Antibody substitutions against a bacterial acyl-CoA thioesterase

The target was a bacterial acyl-CoA thioesterase: METPQTVVSLEELVLPALANHHGTLFAGQGLQLMAKAAYLAARAHARRDIVMAGVKSVDFLRPVPVGHTLTLRAQVVRSGRASMTVRVLGSSAAVAQPAQEVLQGEFELVAIDADGRPATIQRDQQDKENTHEQSH

The starting antibody Fv, numbered sequentially along each chain, was: VH: QVQLVQSGAEVKKPGASVKVSCKAFGYTFTDYYMHWVRQAPGQGLEWVGWIELNSGNTNYAQKFQGRVTMTRDTSISTAYMELSRLRSDDTAVYYCARSDLFNGGMDIWGQGTMVTVSS VL: DIQMTQSPSSVSASVGDRVTIACRASESIKSRFNWYQQRPGKAPQLLIYAADSLQSGVPSRFSGSGSGTDFTLTINSLQPEDFATYYCQQRFNYPYTFGGGTKLEIK

Here is the predicted structure of the unmutated complex.
Amino acid sequence: METPQTVVSLEELVLPALANHHGTLFAGQGLQLMAKAAYLAARAHARRDIVMAGVKSVDFLRPVPVGHTLTLRAQVVRSGRASMTVRVLGSSAAVAQPAQEVLQGEFELVAIDADGRPATIQRDQQDKENTHEQSH
Amino acid sequence: QVQLVQSGAEVKKPGASVKVSCKAFGYTFTDYYMHWVRQAPGQGLEWVGWIELNSGNTNYAQKFQGRVTMTRDTSISTAYMELSRLRSDDTAVYYCARSDLFNGGMDIWGQGTMVTVSS
Amino acid sequence: DIQMTQSPSSVSASVGDRVTIACRASESIKSRFNWYQQRPGKAPQLLIYAADSLQSGVPSRFSGSGSGTDFTLTINSLQPEDFATYYCQQRFNYPYTFGGGTKLEIK
Repeated sequence: METPQTVVSLEELVLPALANHHGTLFAGQGLQLMAKAAYLAARAHARRDIVMAGVKSVDFLRPVPVGHTLTLRAQVVRSGRASMTVRVLGSSAAVAQPAQEVLQGEFELVAIDADGRPATIQRDQQDKENTHEQSH
Repeated sequence: QVQLVQSGAEVKKPGASVKVSCKAFGYTFTDYYMHWVRQAPGQGLEWVGWIELNSGNTNYAQKFQGRVTMTRDTSISTAYMELSRLRSDDTAVYYCARSDLFNGGMDIWGQGTMVTVSS
Repeated sequence: DIQMTQSPSSVSASVGDRVTIACRASESIKSRFNWYQQRPGKAPQLLIYAADSLQSGVPSRFSGSGSGTDFTLTINSLQPEDFATYYCQQRFNYPYTFGGGTKLEIK
């Protein structure tokens, strides 16, 4: 089924601890936040533990100033048996200002089992293991 | 099967308002932005603004700020654009067009709604 | 506002020709740039996004290139159905803006 996947959204206030000495978000922090959003989107899609297999691309479109709200949105855009491609968009806004796109990336993620081996992505309710699925 | 279907043509007098609807079919409505783009007869394309369909947040071109309102009703997968205090140079075809979260390309367009403003 | 200047405003070409359409931004827009095709009486259709990425379902004879300020749409081996007006668009700064269009006439 090729229906669009749920979008995962994270918000982060850009504090001085995340910034370089020019008062903008350090690129490594931006990457880490995008990877976190990608992980959460893949996990929501696969309903399994996830590992990051690779970073296909990351673009830093503009500086992200301290004091802005950074919103990261992530969506699975391709799904195989155990693998997923996740696109991430970061947007930032000052108080009462329109958001602007500031970061984007594409990430490869893989669903895994308890042994850390690639595992088939769980589908709708007919693919679930009924007796062993409980909230944990 | 993915498509956007817009409301019918409108004829308005200067000073009136118009509200154009855009109903989405065949995809998860709230995963996208909805843009509004207009085209005056024989002219090029002009971006009016967008609405983020999940949150309802909007971004309008400054030219339309104060005259345009974009809304949506997620229960019926429908976006709306209302333009007030119409003048003759608002005569155009108004398109709705979606873009995905990531790349912002407008990949599905409605058929367009002709809005004619004449005295 | 970022101005998008297309050239030429119109072009006549024969089936099988290679046609190049240019678009220049008034300031750097990185690769936040799209190409659209509009056939007469129809809504625009996305051809190229992110400057050089081909939209699904678009024939491989279309290609895009460029970054920063200078962008190019190339149509290799022009076909009769390519008769249309082509618009560039930047999505780097608000408001998003389109070029004035390039009308392609097939002879």

All structures described here were computed, and all binding outcomes were predicted from them rather than measured.

The first candidate, heavy-chain L101I, gave a predicted gain. In CDR-H3, Leu101 had rested against target Val7 and Arg73. Ile101 kept the Arg73 contact, while its neighbor Phe102 took up Val7. The branch near isoleucine's backbone may have seated the loop better while keeping it hydrophobic. This candidate became the current lead.

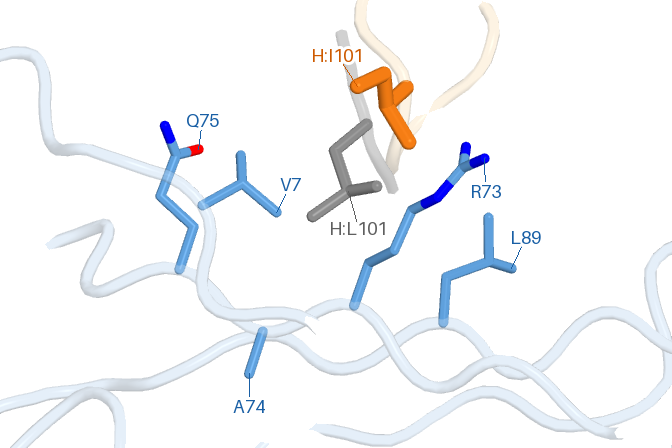
Heavy-chain L101I, with the old side chain in gray, the new one in orange, and target Val7, Arg73, Ala74, Gln75 and Leu89 in blue. Each close-up shows one of several predicted models, with close polar atoms joined by dashes; the text follows the consensus of the predictions, so the two can differ.

Heavy-chain Y33D, in CDR-H1, was inferior to the current lead by the score. A salt bridge to target Arg73 replaced the tyrosine's hydrogen bond, and light-chain Tyr94 gained contacts with target Ala99 and Gln100, but heavy-chain Phe102 left target Val7. In this setting, the new charge pair may not have repaid the cost of stripping water from aspartate. The substitution was dropped.

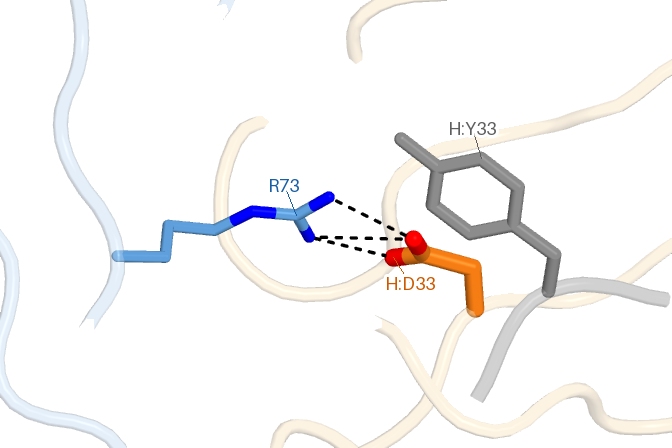
Heavy-chain Y33D beside target Arg73.

Light-chain F92W + N93S was predicted to boost binding. In CDR-L3, Trp92 preserved the packing and backbone hydrogen bond with target Arg62, and its larger ring also reached Leu61. Ser93 only grazed Arg62, where asparagine had made a hydrogen bond. Elsewhere, heavy-chain Asp100 gained a salt bridge to target Arg87, and heavy-chain Tyr33 lost its bond to Arg73. Broader aromatic packing was a plausible benefit, though neither substitution was tested alone. Both were carried forward.

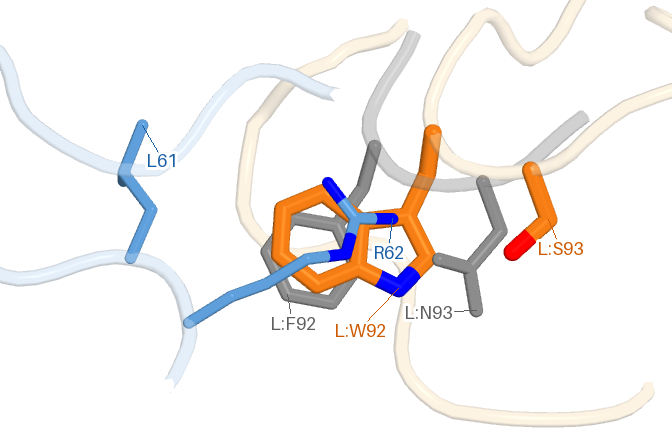
Light-chain F92W + N93S with target Leu61 and Arg62.

With heavy-chain D31N + light-chain Y96R, predicted affinity decreased. Neither original residue had touched the target consistently. Asn31, in CDR-H1, now lay against target Val7, and Arg96, in CDR-L3, formed a salt bridge with target Glu101. However, the antibody shifted, separating heavy-chain Asn59 from target Pro98 and heavy-chain Phe102 from target Arg73 and Ala74. The lost packing may have outweighed the additions, and the current lead stood.

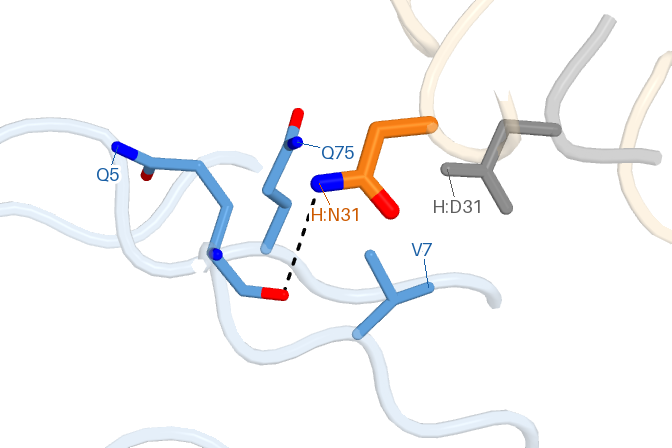
Heavy-chain D31N near target Gln5, Val7 and Gln75.

Heavy-chain I101L + light-chain W92F + S93D produced a large predicted loss. Leu101, like isoleucine in the current lead, made only glancing contacts. Phe92 held target Arg62 but gave up Leu61, while Asp93 formed a salt bridge with Arg62. The pose moved, breaking the contacts of heavy-chain Asn59 with target Pro98 and heavy-chain Asp100 with target Arg87. No single substitution could be blamed, but an added salt bridge did not rescue the combination, which was discarded.

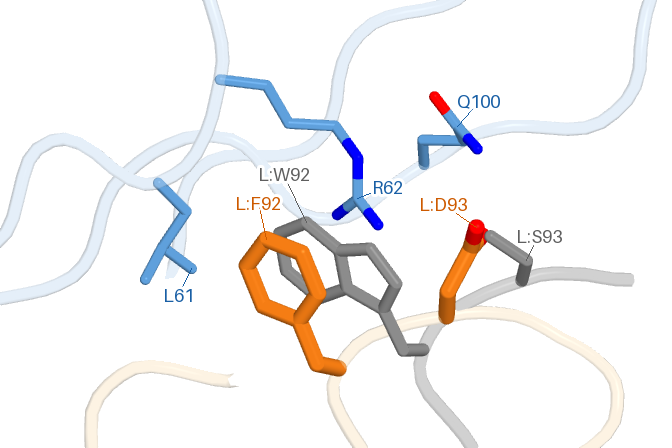
Light-chain W92F + S93D with target Leu61, Arg62 and Gln100.

The predicted effect of heavy-chain D100I was strongly negative. This CDR-H3 aspartate had paired with target Arg87, which a hydrophobic isoleucine could not do. Losing the charge or disturbing the loop might have been responsible, but the complex could not be modeled reliably, so no new contacts could settle the matter. Asp100 stayed.

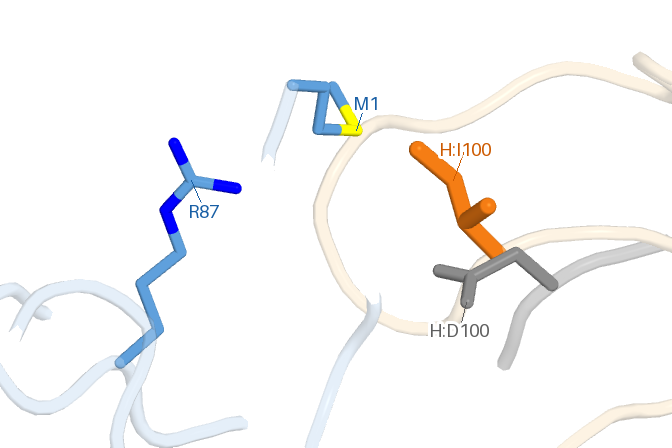
Heavy-chain D100I with target Met1 and Arg87.

Light-chain W92R was far inferior by the score and was also set aside. Its placement on the target was uncertain. The substitution removed the ring that had covered target Leu61 and Arg62, and in the earlier pose it would have brought a positive charge near Arg62. Lost packing and repulsion were both possible causes.

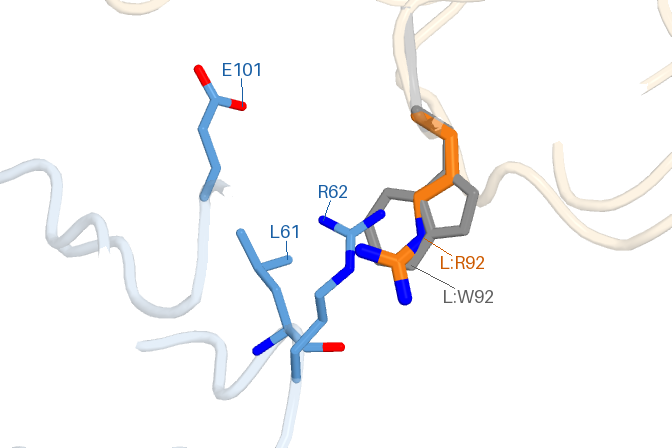
Light-chain W92R laid onto the earlier design's pose, with target Leu61, Arg62 and Glu101.

Light-chain R32F, in CDR-L1, was predicted to diminish binding. Arg32 had made a salt bridge to target Glu101 and a hydrogen bond to Gln104. Phenylalanine offered only packing against Leu61, and the bridge from heavy-chain Asp100 to target Arg87 also disappeared. Hydrophobic contact seemed a poor exchange for these polar interactions, and the current lead was unchanged.

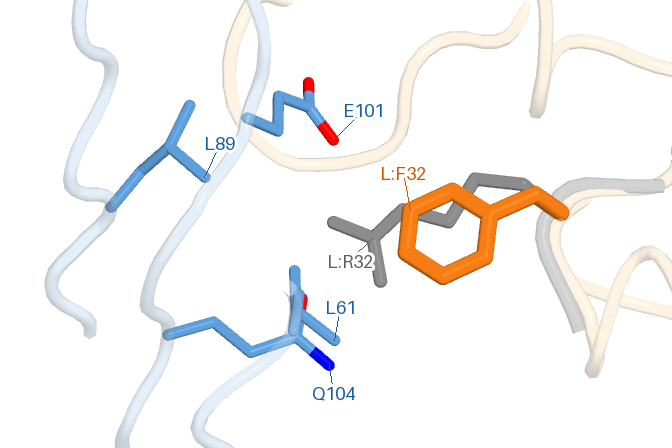
Light-chain R32F among target Leu61, Leu89, Glu101 and Gln104.

Heavy-chain Y33D + N57K + light-chain Y96R increased predicted affinity. None of the three replaced residues had a steady target contact in the current lead. Asp33 now formed a salt bridge with target Arg73, and Arg96 formed one with target Glu101. Lys57, in CDR-H2, paired with target Glu11 and hydrogen-bonded to Thr71. As the pose shifted, heavy-chain Glu52 packed against target Arg73 and heavy-chain Asn54 bonded to target Ser9 and Arg73, while heavy-chain Asn59 and Phe102 left Pro98 and Arg73, respectively.

All three substitutions entered the current lead. Y33D had lost alone and Y96R had lost in a pair, so their value probably depended on their surroundings. Complementary charges at separate sites may have supported the new pose together; the share owed to Lys57 was not isolated.

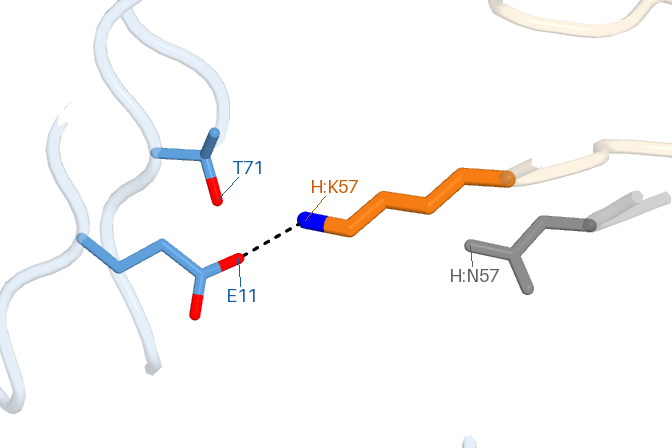
Heavy-chain N57K with target Glu11 and Thr71.

Heavy-chain D31P + light-chain R96Y brought a predicted loss. Where Asp31 had only skimmed the target, Pro31 packed against Gln5 and made a backbone hydrogen bond to Gln75. Tyr96, however, surrendered the salt bridge to target Glu101. Heavy-chain Asn54 lost both hydrogen bonds, and light-chain Tyr94 traded its backbone bond to target Gln100 for packing on Ala99. The thinner polar network was a likely cause, though the two substitutions could not be separated. Neither was kept.

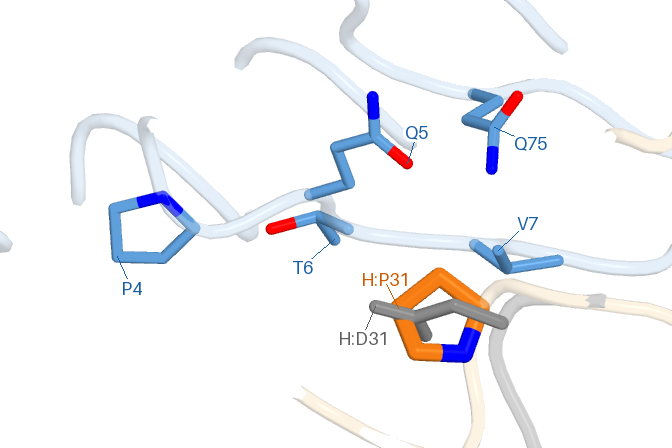
Heavy-chain D31P alongside target Pro4, Gln5, Thr6, Val7 and Gln75.

For heavy-chain D33W, predicted affinity decreased sharply. Tryptophan reached target Leu89 but gave up the salt bridge to Arg73, which now had the like charge of heavy-chain Lys57 close by. Hydrogen bonds from heavy-chain Asn54 and light-chain Tyr94 vanished. New ones, from heavy-chain Asp31 to target Gln75 and light-chain Lys30 to the target's Leu61 backbone, apparently did not compensate. The candidate was rejected.

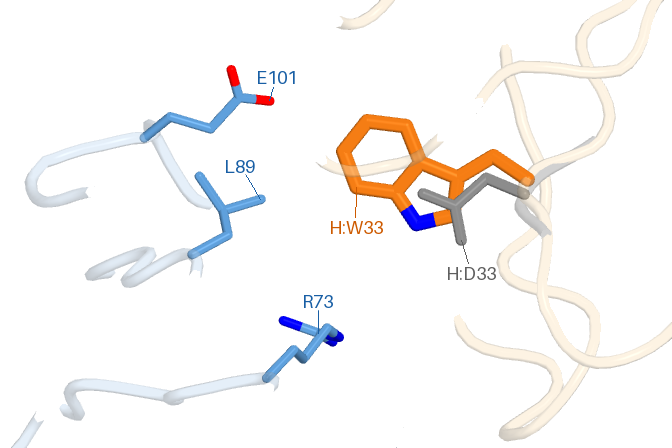
Heavy-chain D33W with target Arg73, Leu89 and Glu101.

Heavy-chain D33Q likewise had a strongly negative predicted effect. Glutamine found no stable partner in place of the Arg73 salt bridge. Heavy-chain Glu52 lost its packing and Asn54 its hydrogen bonds, although heavy-chain Phe102 gained contact with target Arg73 and light-chain Arg32 with Leu61. Since both an aromatic and a neutral polar replacement fared badly, the charge of Asp33 probably helped organize this pose. It was retained.

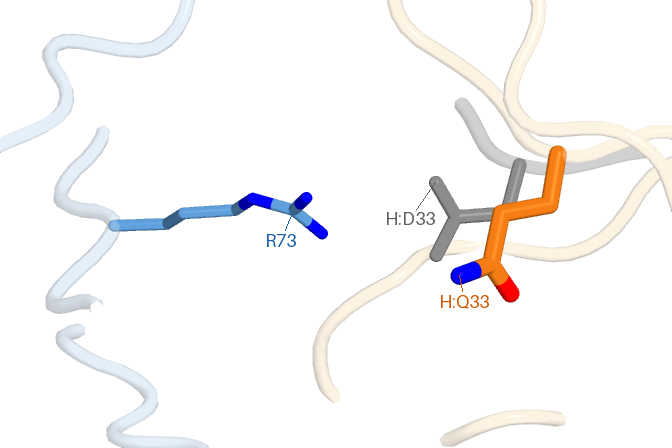
Heavy-chain D33Q beside target Arg73.

Heavy-chain D31N, this time alone, was superior by the score. Asp31 had merely brushed target Thr6, Val7 and Gln75. Asn31 packed against Pro4 and Gln5, hydrogen-bonded to the Pro4 backbone and made a backbone hydrogen bond with Gln75. Unlike aspartate, asparagine has a side chain that can donate to a backbone carbonyl, which may explain the fit. Heavy-chain Tyr32 and Phe102 gained packing on target Pro4 and Gly105, respectively, and light-chain Arg32 on Leu61, while heavy-chain Asn54 lost its bond to Ser9. The same substitution had contacted Val7 in the earlier losing pair, again suggesting that context mattered. This candidate became the current lead.

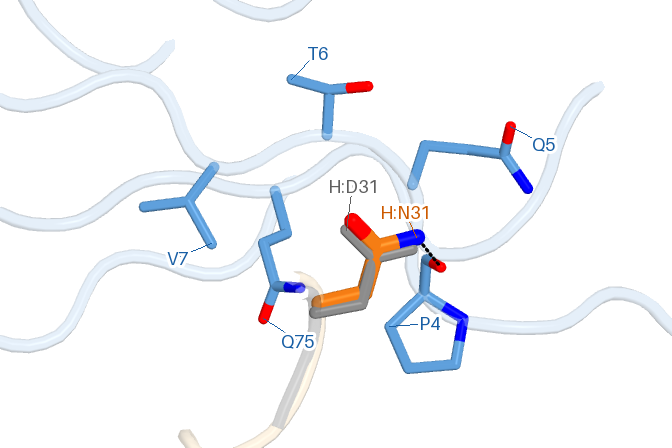
Heavy-chain D31N alongside target Pro4, Gln5, Thr6, Val7 and Gln75.

Light-chain R32Y resulted in a predicted loss. Tyrosine kept the contact with target Leu61 and the hydrogen bond to Gln104, adding packing there, but the salt bridges to Glu101 from both this position and light-chain Arg91 were gone. Light-chain Tyr94 gained a hydrogen bond to Glu101, and heavy-chain Phe102 moved from target Gln104 and Gly105 to Gln75 and Leu89. As with phenylalanine, the missing positive charge was the likeliest explanation, and Arg32 was kept.

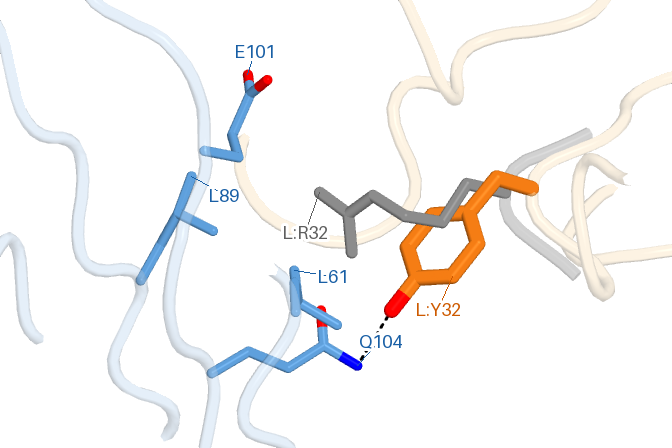
Light-chain R32Y among target Leu61, Leu89, Glu101 and Gln104.

The best design overall combined heavy-chain D31N + Y33D + N57K + L101I with light-chain F92W + N93S + Y96R. It was far superior to the start by the score, and its interface was modeled with confidence. Its sequence was: VH: QVQLVQSGAEVKKPGASVKVSCKAFGYTFTNYDMHWVRQAPGQGLEWVGWIELNSGKTNYAQKFQGRVTMTRDTSISTAYMELSRLRSDDTAVYYCARSDIFNGGMDIWGQGTMVTVSS VL: DIQMTQSPSSVSASVGDRVTIACRASESIKSRFNWYQQRPGKAPQLLIYAADSLQSGVPSRFSGSGSGTDFTLTINSLQPEDFATYYCQQRWSYPRTFGGGTKLEIK

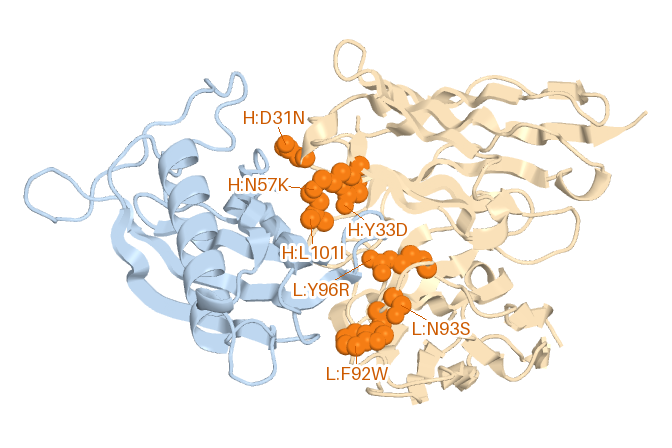
The whole final complex, with the target in pale blue, the binder in pale orange and the side chains that differ from the start as orange spheres.

Taken together, the predictions favored complementary charges on the target's strands. Target Arg73 was best served by acidic heavy-chain Asp33 and Glu52, with a hydrogen bond from Asn54. Target Glu101 drew light-chain Arg32, Arg91 and Arg96, and target Glu11 paired with heavy-chain Lys57. The new charges at heavy-chain 33 and 57 and light-chain 96 brought a predicted gain when introduced as a set.

Around these charges, the favored packing came from hydrophobic heavy-chain Ile101 on target Arg73 and Leu89, heavy-chain Phe102 on Arg87, Val88, Gln104 and Gly105, and the large ring of light-chain Trp92 over Leu61 and Arg62. A neutral amide at heavy-chain 31 suited the target's Pro4 and Gln5 in the final pose. The predictions disfavored aromatics at light-chain 32, arginine at light-chain 92, and uncharged replacements for heavy-chain Asp33 once its network had formed. They also disfavored isoleucine in place of heavy-chain Asp100, even though that aspartate was not among the final contacts. A new salt bridge was no guarantee of a predicted gain, particularly when packing was lost elsewhere.